The binder covered a patch of the target, a DUF732 domain-containing protein from Mycobacterium, where two loops lay beside helices. The patch offered hydrophobic side chains, exposed backbone and several acidic groups. The binder was a 124-residue nanobody, and both chains were numbered sequentially rather than by an antibody scheme.

Target sequence: MSTAGVLSAPLAEADQADDAFIATLEQHGLIVTDTSAFIAMGRAACGRLDKGQTPVAAALSVARDSDLSPHEAGYFIASSINSYCPQHKNLLPRH

Starting nanobody sequence: QVQLVESGGGLVQPGGSLRLSCAASGFTFSDYSMGWFRQDPGKEREFVAALFWRDGSTAYADSVKGRFTISRDNAKNTLYLQMNNPKPEDTAVYYCARIRGDGKLLSYRSIDYWGQGTQVTVSS

Computed backbone of the complex, before any changes:
Amino acid sequence: MSTAGVLSAPLAEADQADDAFIATLEQHGLIVTDTSAFIAMGRAACGRLDKGQTPVAAALSVARDSDLSPHEAGYFIASSINSYCPQHKNLLPRH
Amino acid sequence: QVQLVESGGGLVQPGGSLRLSCAASGFTFSDYSMGWFRQDPGKEREFVAALFWRDGSTAYADSVKGRFTISRDNAKNTLYLQMNNPKPEDTAVYYCARIRGDGKLLSYRSIDYWGQGTQVTVSS
């Protein structure tokens, strides 16, 4: 029985997804003040979507709890989906 | 009229130290969060550090954690960035910024005033 390959692959994919998530947020004008906290928030957003929260509800929650505009909060949620839970991409607006 | 004036930039050797100052005027300094940003030629401004006014907490870019310290002196209306153990990649123009609101999830729309910048060069 071999366990060597399982440990390495998940870490490499997580690092790439995390780097892409942060880069996308910065490209759209968000200021990443705590990389690990933002990653945790993005992954937590996916957890809420998995449990049935809509992307609009998640975005409004982020906007309510921050100084982000609703548009910026929507972009945060879209970036979270694209980076961490692409199974939810069909919930995003096409445009 | 709001003014933010940075000073203290210059040439520093790796492993040395440098302290940047930002003299603020035209507003109630203690009521605002403040930040430091930096910019390489041809690139966008990058977050360095923030100090949040309501709870006094601080945040740092990963690349400067443990080396740089943001602080302020409300009696002097001055924001500081202590740069210890600077590296060549810290070479940039450093900007002081005023942050409106008291949230910690920020965008560049949260910055309503910028200073004119001070050059820091870390010799290689």

In the starting model, the binder's F37, F47, A59 and I111 rested against target I31 or T33, and its D62 hydrogen-bonded to target T35. The third complementarity-determining loop (CDR3), where every swap below fell, reached from target G29 and I31 to D67 and E72. All structures and outcomes were computational, with each verdict drawn from a predicted interface and none from an assay.

## L106M

Binder L106 packed against target I31 and shared a backbone hydrogen bond with it. Once L106M was made, the binder was predicted to grip the target more tightly than the starting design did. Methionine kept both interactions, and the neighbouring L105 gained a backbone hydrogen bond with target D67. The unbranched side chain may have let the loop settle differently, although its own contacts did not explain the gain. The swap was carried forward.

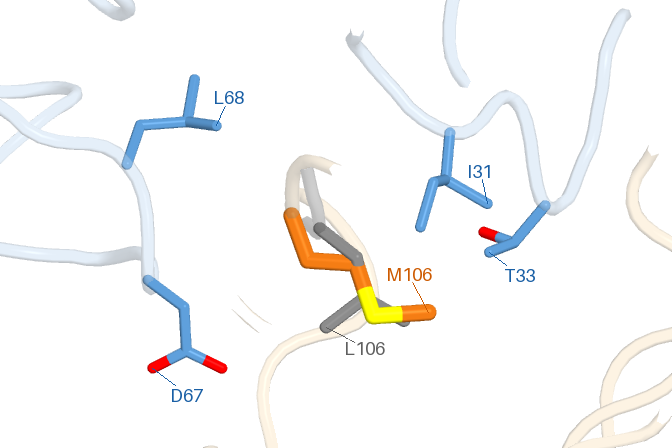
L106M is shown with target I31, T33, D67 and L68, with the old side chain gray, the new one orange and target residues blue. The close-ups each come from a single predicted structure, whose polar contacts are dashed; the text counts only contacts that most of the models share.

## R109S

Binder R109 formed a salt bridge with target E72. When R109S was introduced, the computed verdict was no change from the best design so far. Serine hydrogen-bonded to the same glutamate, which suggested that the charge pair added little. Arginine was retained.

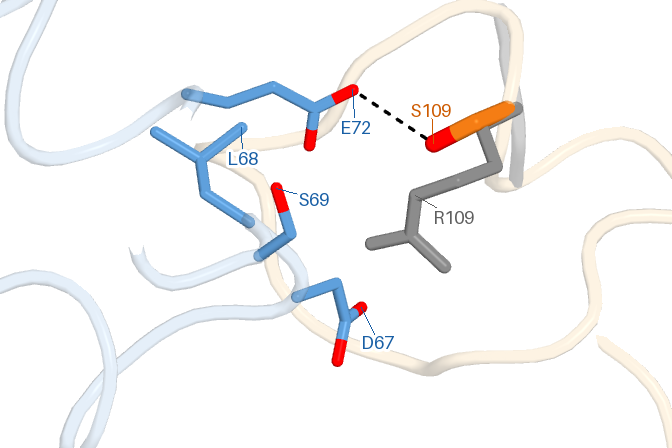
R109S is shown with target D67, L68, S69 and E72.

## L105M/S110N

Binder L105 lay against target F38, M41, S66, L68 and F76 and bonded to D67 backbone to backbone, while binder S110 only grazed D67. For the mutant carrying L105M/S110N, predicted association was favored over the best design so far. M105 kept the leucine's contacts and also reached target V62, and N110 hydrogen-bonded to the backbone of D67. Fuller occupation of a largely hydrophobic pocket and a new polar anchor were both plausible causes, and neither swap was tested alone. Both were carried forward.

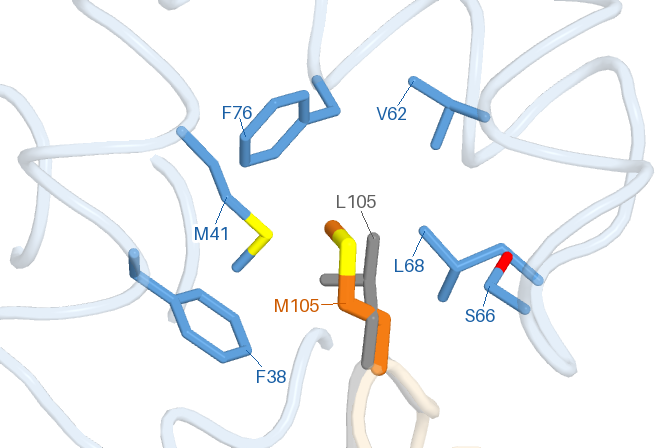
L105M is shown with target F38, M41, V62, S66, L68 and F76.

## R100S

Binder R100 made only glancing contact with target D67. For R100S, the prediction was no difference from the best design so far. Serine had no consistent contact with the target, so the arginine had probably contributed little despite the nearby acid. The swap was not kept.

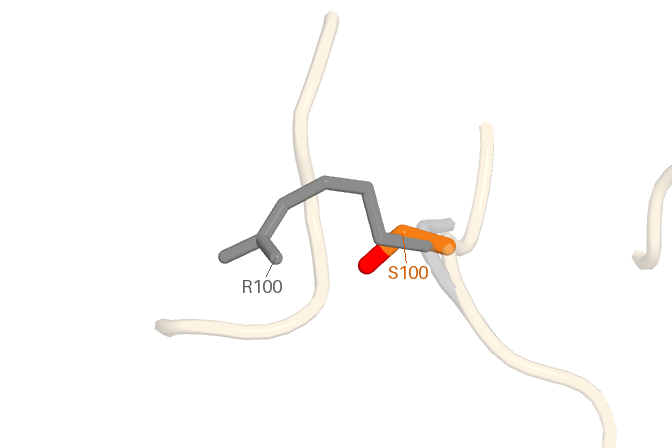
R100S is shown, with no target residue near enough to be drawn.

## G103K

Binder G103 hydrogen-bonded through its backbone to target D67. The modelled effect of G103K on binding was positive relative to the best design so far. Lysine preserved that bond and packed against target S66 and D67. No salt bridge appeared, so the likelier benefit was a side chain covering surface that glycine had left bare. K103 was carried forward.

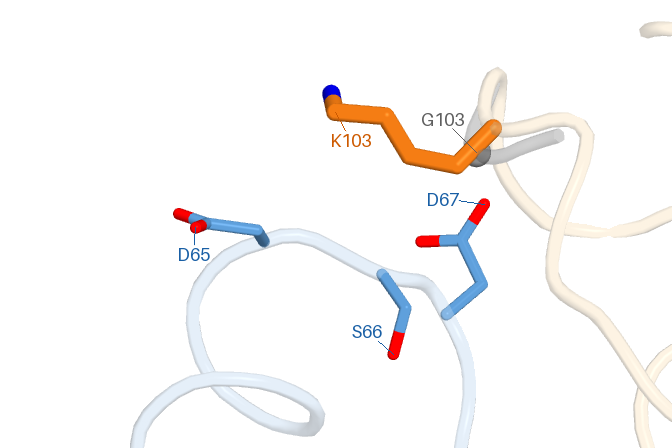
G103K is shown with target D65, S66 and D67.

## N110Y

Binder N110 hydrogen-bonded to the backbone of target D67. With N110Y, the binder was expected to hold the target more loosely than the best design so far. Tyrosine leaned on D67 but lost the bond. A compact amide apparently suited this stretch of backbone better than a bulky ring, and asparagine stayed.

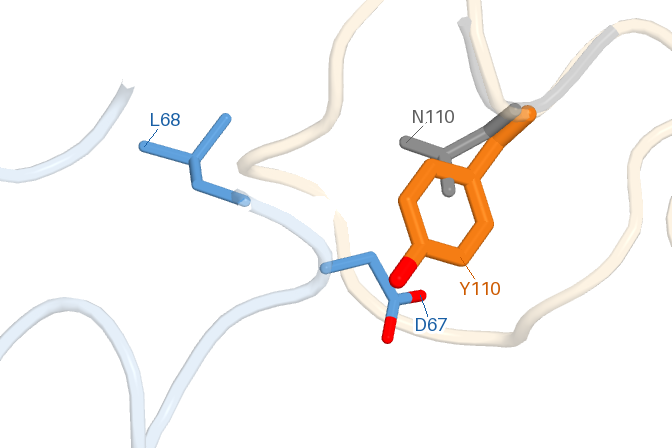
N110Y is shown with target D67 and L68.

## R109G

The R109G swap removed the binder side chain that paired with target E72. The computed verdict was no change from the best design so far. Glycine made no lasting target contact, indicating that even the hydrogen bond offered by serine was dispensable. The swap was set aside.

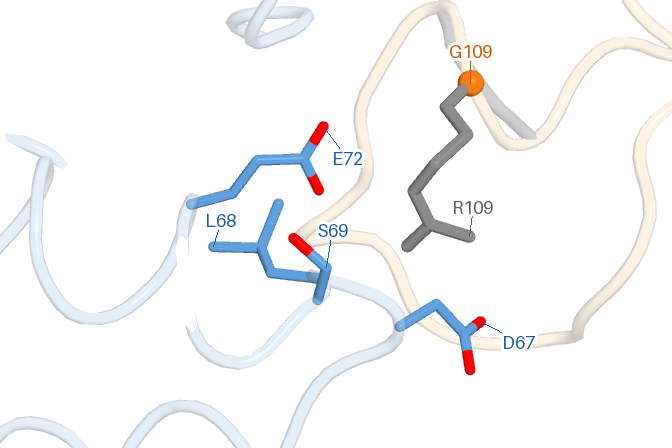
R109G is shown with target D67, L68, S69 and E72.

## D102R

Binder D102 hydrogen-bonded through its backbone to target D67, placing like charges close together. For the D102R mutant, predicted association was disfavored relative to the best design so far. Arginine kept the backbone bond and removed the like-charge pairing, but formed no salt bridge. These contacts did not account for the loss; the short aspartate may have helped to shape the loop. D102 was retained.

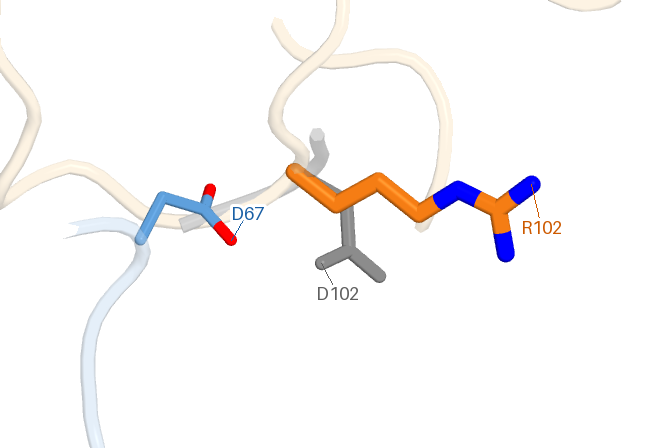
D102R is shown with target D67.

## G101H/N110Y

Binder G101 scarcely touched target D67, whose backbone was bonded to binder N110. For G101H/N110Y, the prediction was far worse binding than for the best design so far. H101 pressed against D67, Y110 merely brushed D67 and L68, and binder D102 and M105 lost their backbone bonds to D67. Because N110Y alone had cost less, the histidine probably added to the damage, perhaps by displacing the loop. Neither swap was kept.

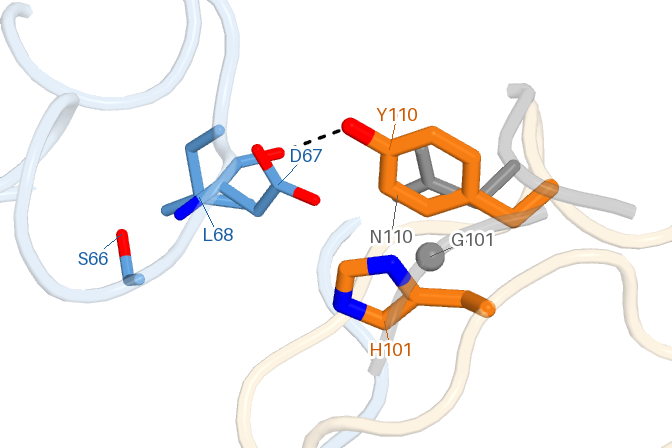
G101H/N110Y is shown with target S66, D67 and L68.

## R100K

R100K exchanged the binder arginine that skimmed target D67 for another basic residue. Its modelled effect on binding was neutral against the best design so far. Lysine touched D67 just as lightly, consistent with a peripheral position, and arginine remained.

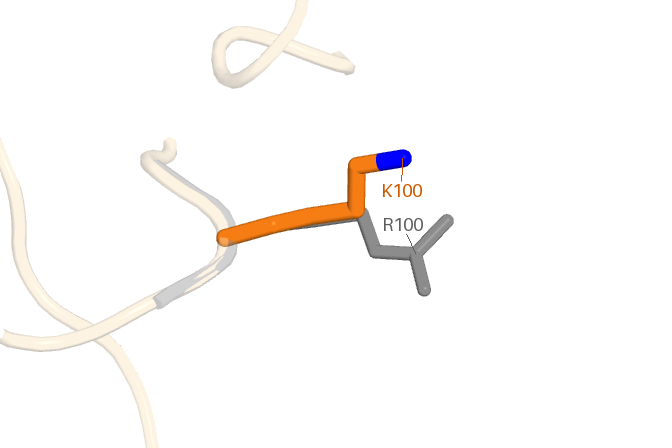
R100K is shown, with no target residue close enough to appear.

## M106L/S107G

Binder M106 packed on target I31 and bonded to its backbone, and binder S107 hydrogen-bonded to target E72. Once M106L/S107G was made, the predicted grip was looser than that of the best design so far. Leucine kept the I31 interactions, whereas glycine lost the E72 bond and only grazed its surroundings; binder K103 newly touched target D65. The lost hydroxyl may have mattered, but leucine had already fared worse than methionine at 106, so the blame could not be assigned. Both swaps were dropped.

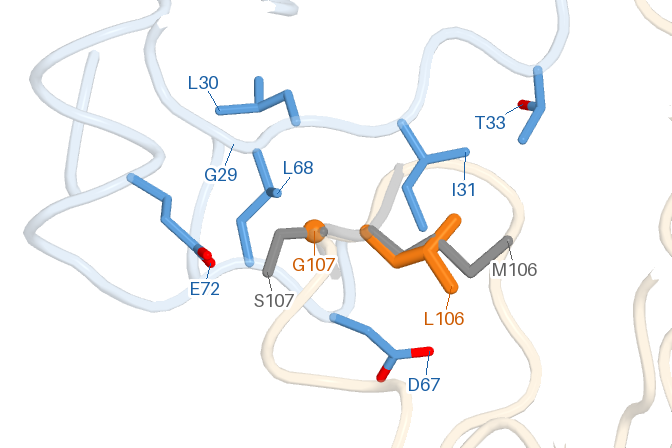
M106L/S107G is shown with target G29, L30, I31, T33, D67, L68 and E72.

## D102E/N110H

Binder D102 and N110 both hydrogen-bonded to target D67. When D102E/N110H was introduced, the computed verdict was a large impairment relative to the best design so far. Yet both bonds survived, H110 added packing on D67, and the like-charge pairing disappeared. The contacts left the result unexplained, though larger side chains at either position may have strained the loop. The pair was discarded.

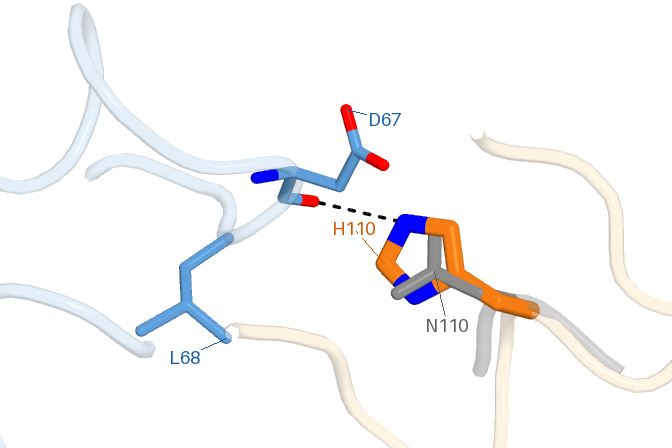
N110H is shown with target D67 and L68.

## S107L

The hydroxyl of binder S107 bonded to target E72. For the S107L mutant, predicted association was strongly disfavored relative to the best design so far. Leucine packed against target G29, L30, L68 and E72, but the bond to E72 vanished, as did the one from binder N110 to the D67 backbone. A bulky nonpolar group probably crowded the site while depriving the carboxylate of a partner. Serine stayed.

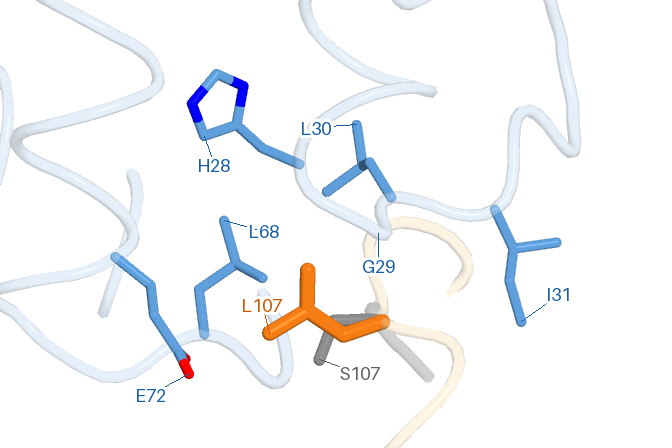
S107L is shown with target H28, G29, L30, I31, L68 and E72.

## M106S/S107R

Binder M106 lay along target I31, and binder S107 engaged target E72. For M106S/S107R, the prediction was much poorer binding than for the best design so far. The mutant could not be placed reliably on the target, so no new contacts could be read. Lost hydrophobic packing at 106, crowding at 107 or both may have been responsible. Neither swap was kept.

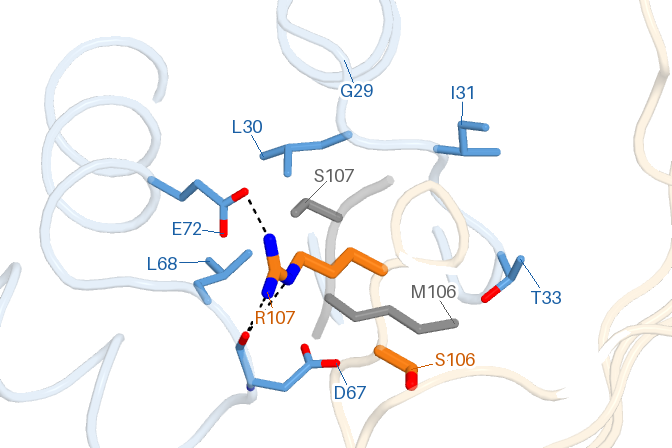
M106S/S107R is shown with target G29, L30, I31, T33, D67, L68 and E72.

## K103N

Binder K103 rested on target S66 and D67 and bonded to D67 through its backbone. The modelled effect of K103N was neutral against the best design so far. Asparagine kept these contacts and added a hydrogen bond to the backbone of target D65, while binder D102 no longer lay close to the charge of D67. Packing therefore seemed to matter more at 103 than positive charge. Lysine was retained.

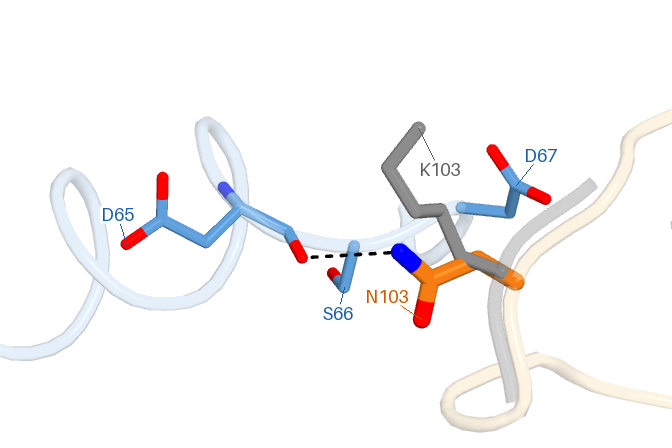
K103N is shown with target D65, S66 and D67.

## M106F

Binder M106 met target I31 through both side chain and backbone. With M106F, the binder was expected to grip about as tightly as the best design so far. Phenylalanine kept both interactions and extended to target T33. The site apparently accommodated a longer or larger hydrophobic group than leucine, although the ring brought no further gain. Methionine remained.

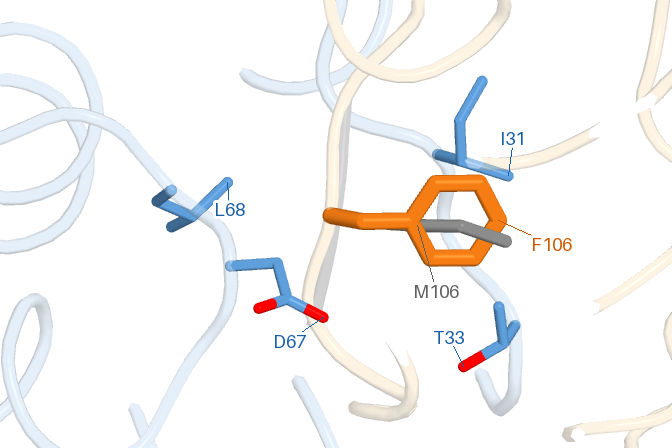
M106F is shown with target I31, T33, D67 and L68.

## R109T

R109T put a small hydroxyl residue in place of the binder arginine that bridged to target E72. The computed verdict was no change from the best design so far. Threonine hydrogen-bonded to E72, and binder N110 gained packing on target D67. As with serine and glycine, the salt bridge appeared expendable, and the swap was not adopted.

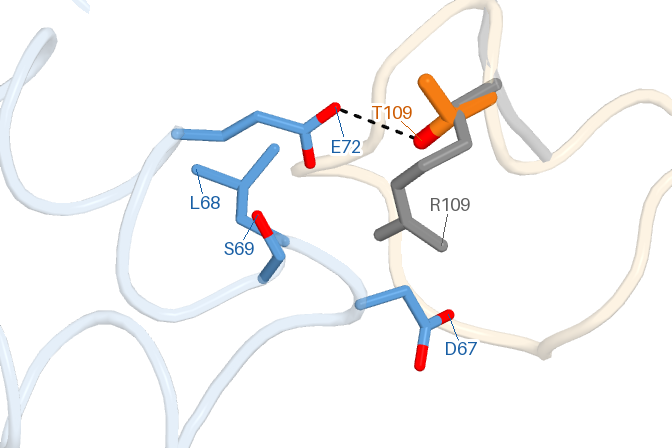
R109T is shown with target D67, L68, S69 and E72.

## The design as a whole

The overall best design carried G103K/L105M/L106M/S110N. It was predicted to bind far better than the starting nanobody, and its interface was modelled with confidence.

Final nanobody sequence: QVQLVESGGGLVQPGGSLRLSCAASGFTFSDYSMGWFRQDPGKEREFVAALFWRDGSTAYADSVKGRFTISRDNAKNTLYLQMNNPKPEDTAVYYCARIRGDKKMMSYRNIDYWGQGTQVTVSS

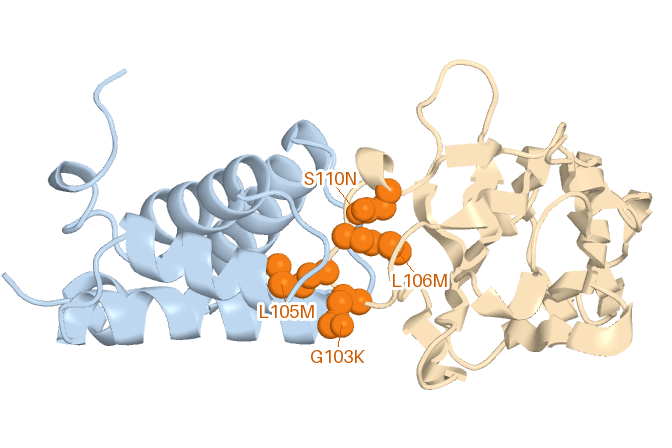
The whole final complex is shown with the target pale blue, the binder pale orange and the side chains that differ from the start as orange spheres.

The predictions favored a CDR3 that followed the backbone of both target loops, with binder M106 and Y108 bonded to target I31 and G29, and binder D102, K103, M105 and N110 bonded to target D67. Binder F37, F47, Y108 and I111 also packed around target I31, though they were never varied. Methionine at binder 105 occupied the pocket of target F38, M41, V62, L68 and F76, but its benefit was seen only together with N110. The favored choices elsewhere were methionine or phenylalanine at 106, lysine or asparagine at 103 to cover target S66 and D67, a small hydroxyl at 107 for target E72, and a compact amide at 110.

The predictions counselled against bulk at binder 107, and every mutant with a ring at 101 or 110 or a longer residue at 102 also fared worse, though several of these swaps came in pairs. Positions 100 and 109 tolerated every replacement tried. Despite the target's acidic groups, the models favored close fit and well-placed hydrogen bonds over positive charge for its own sake.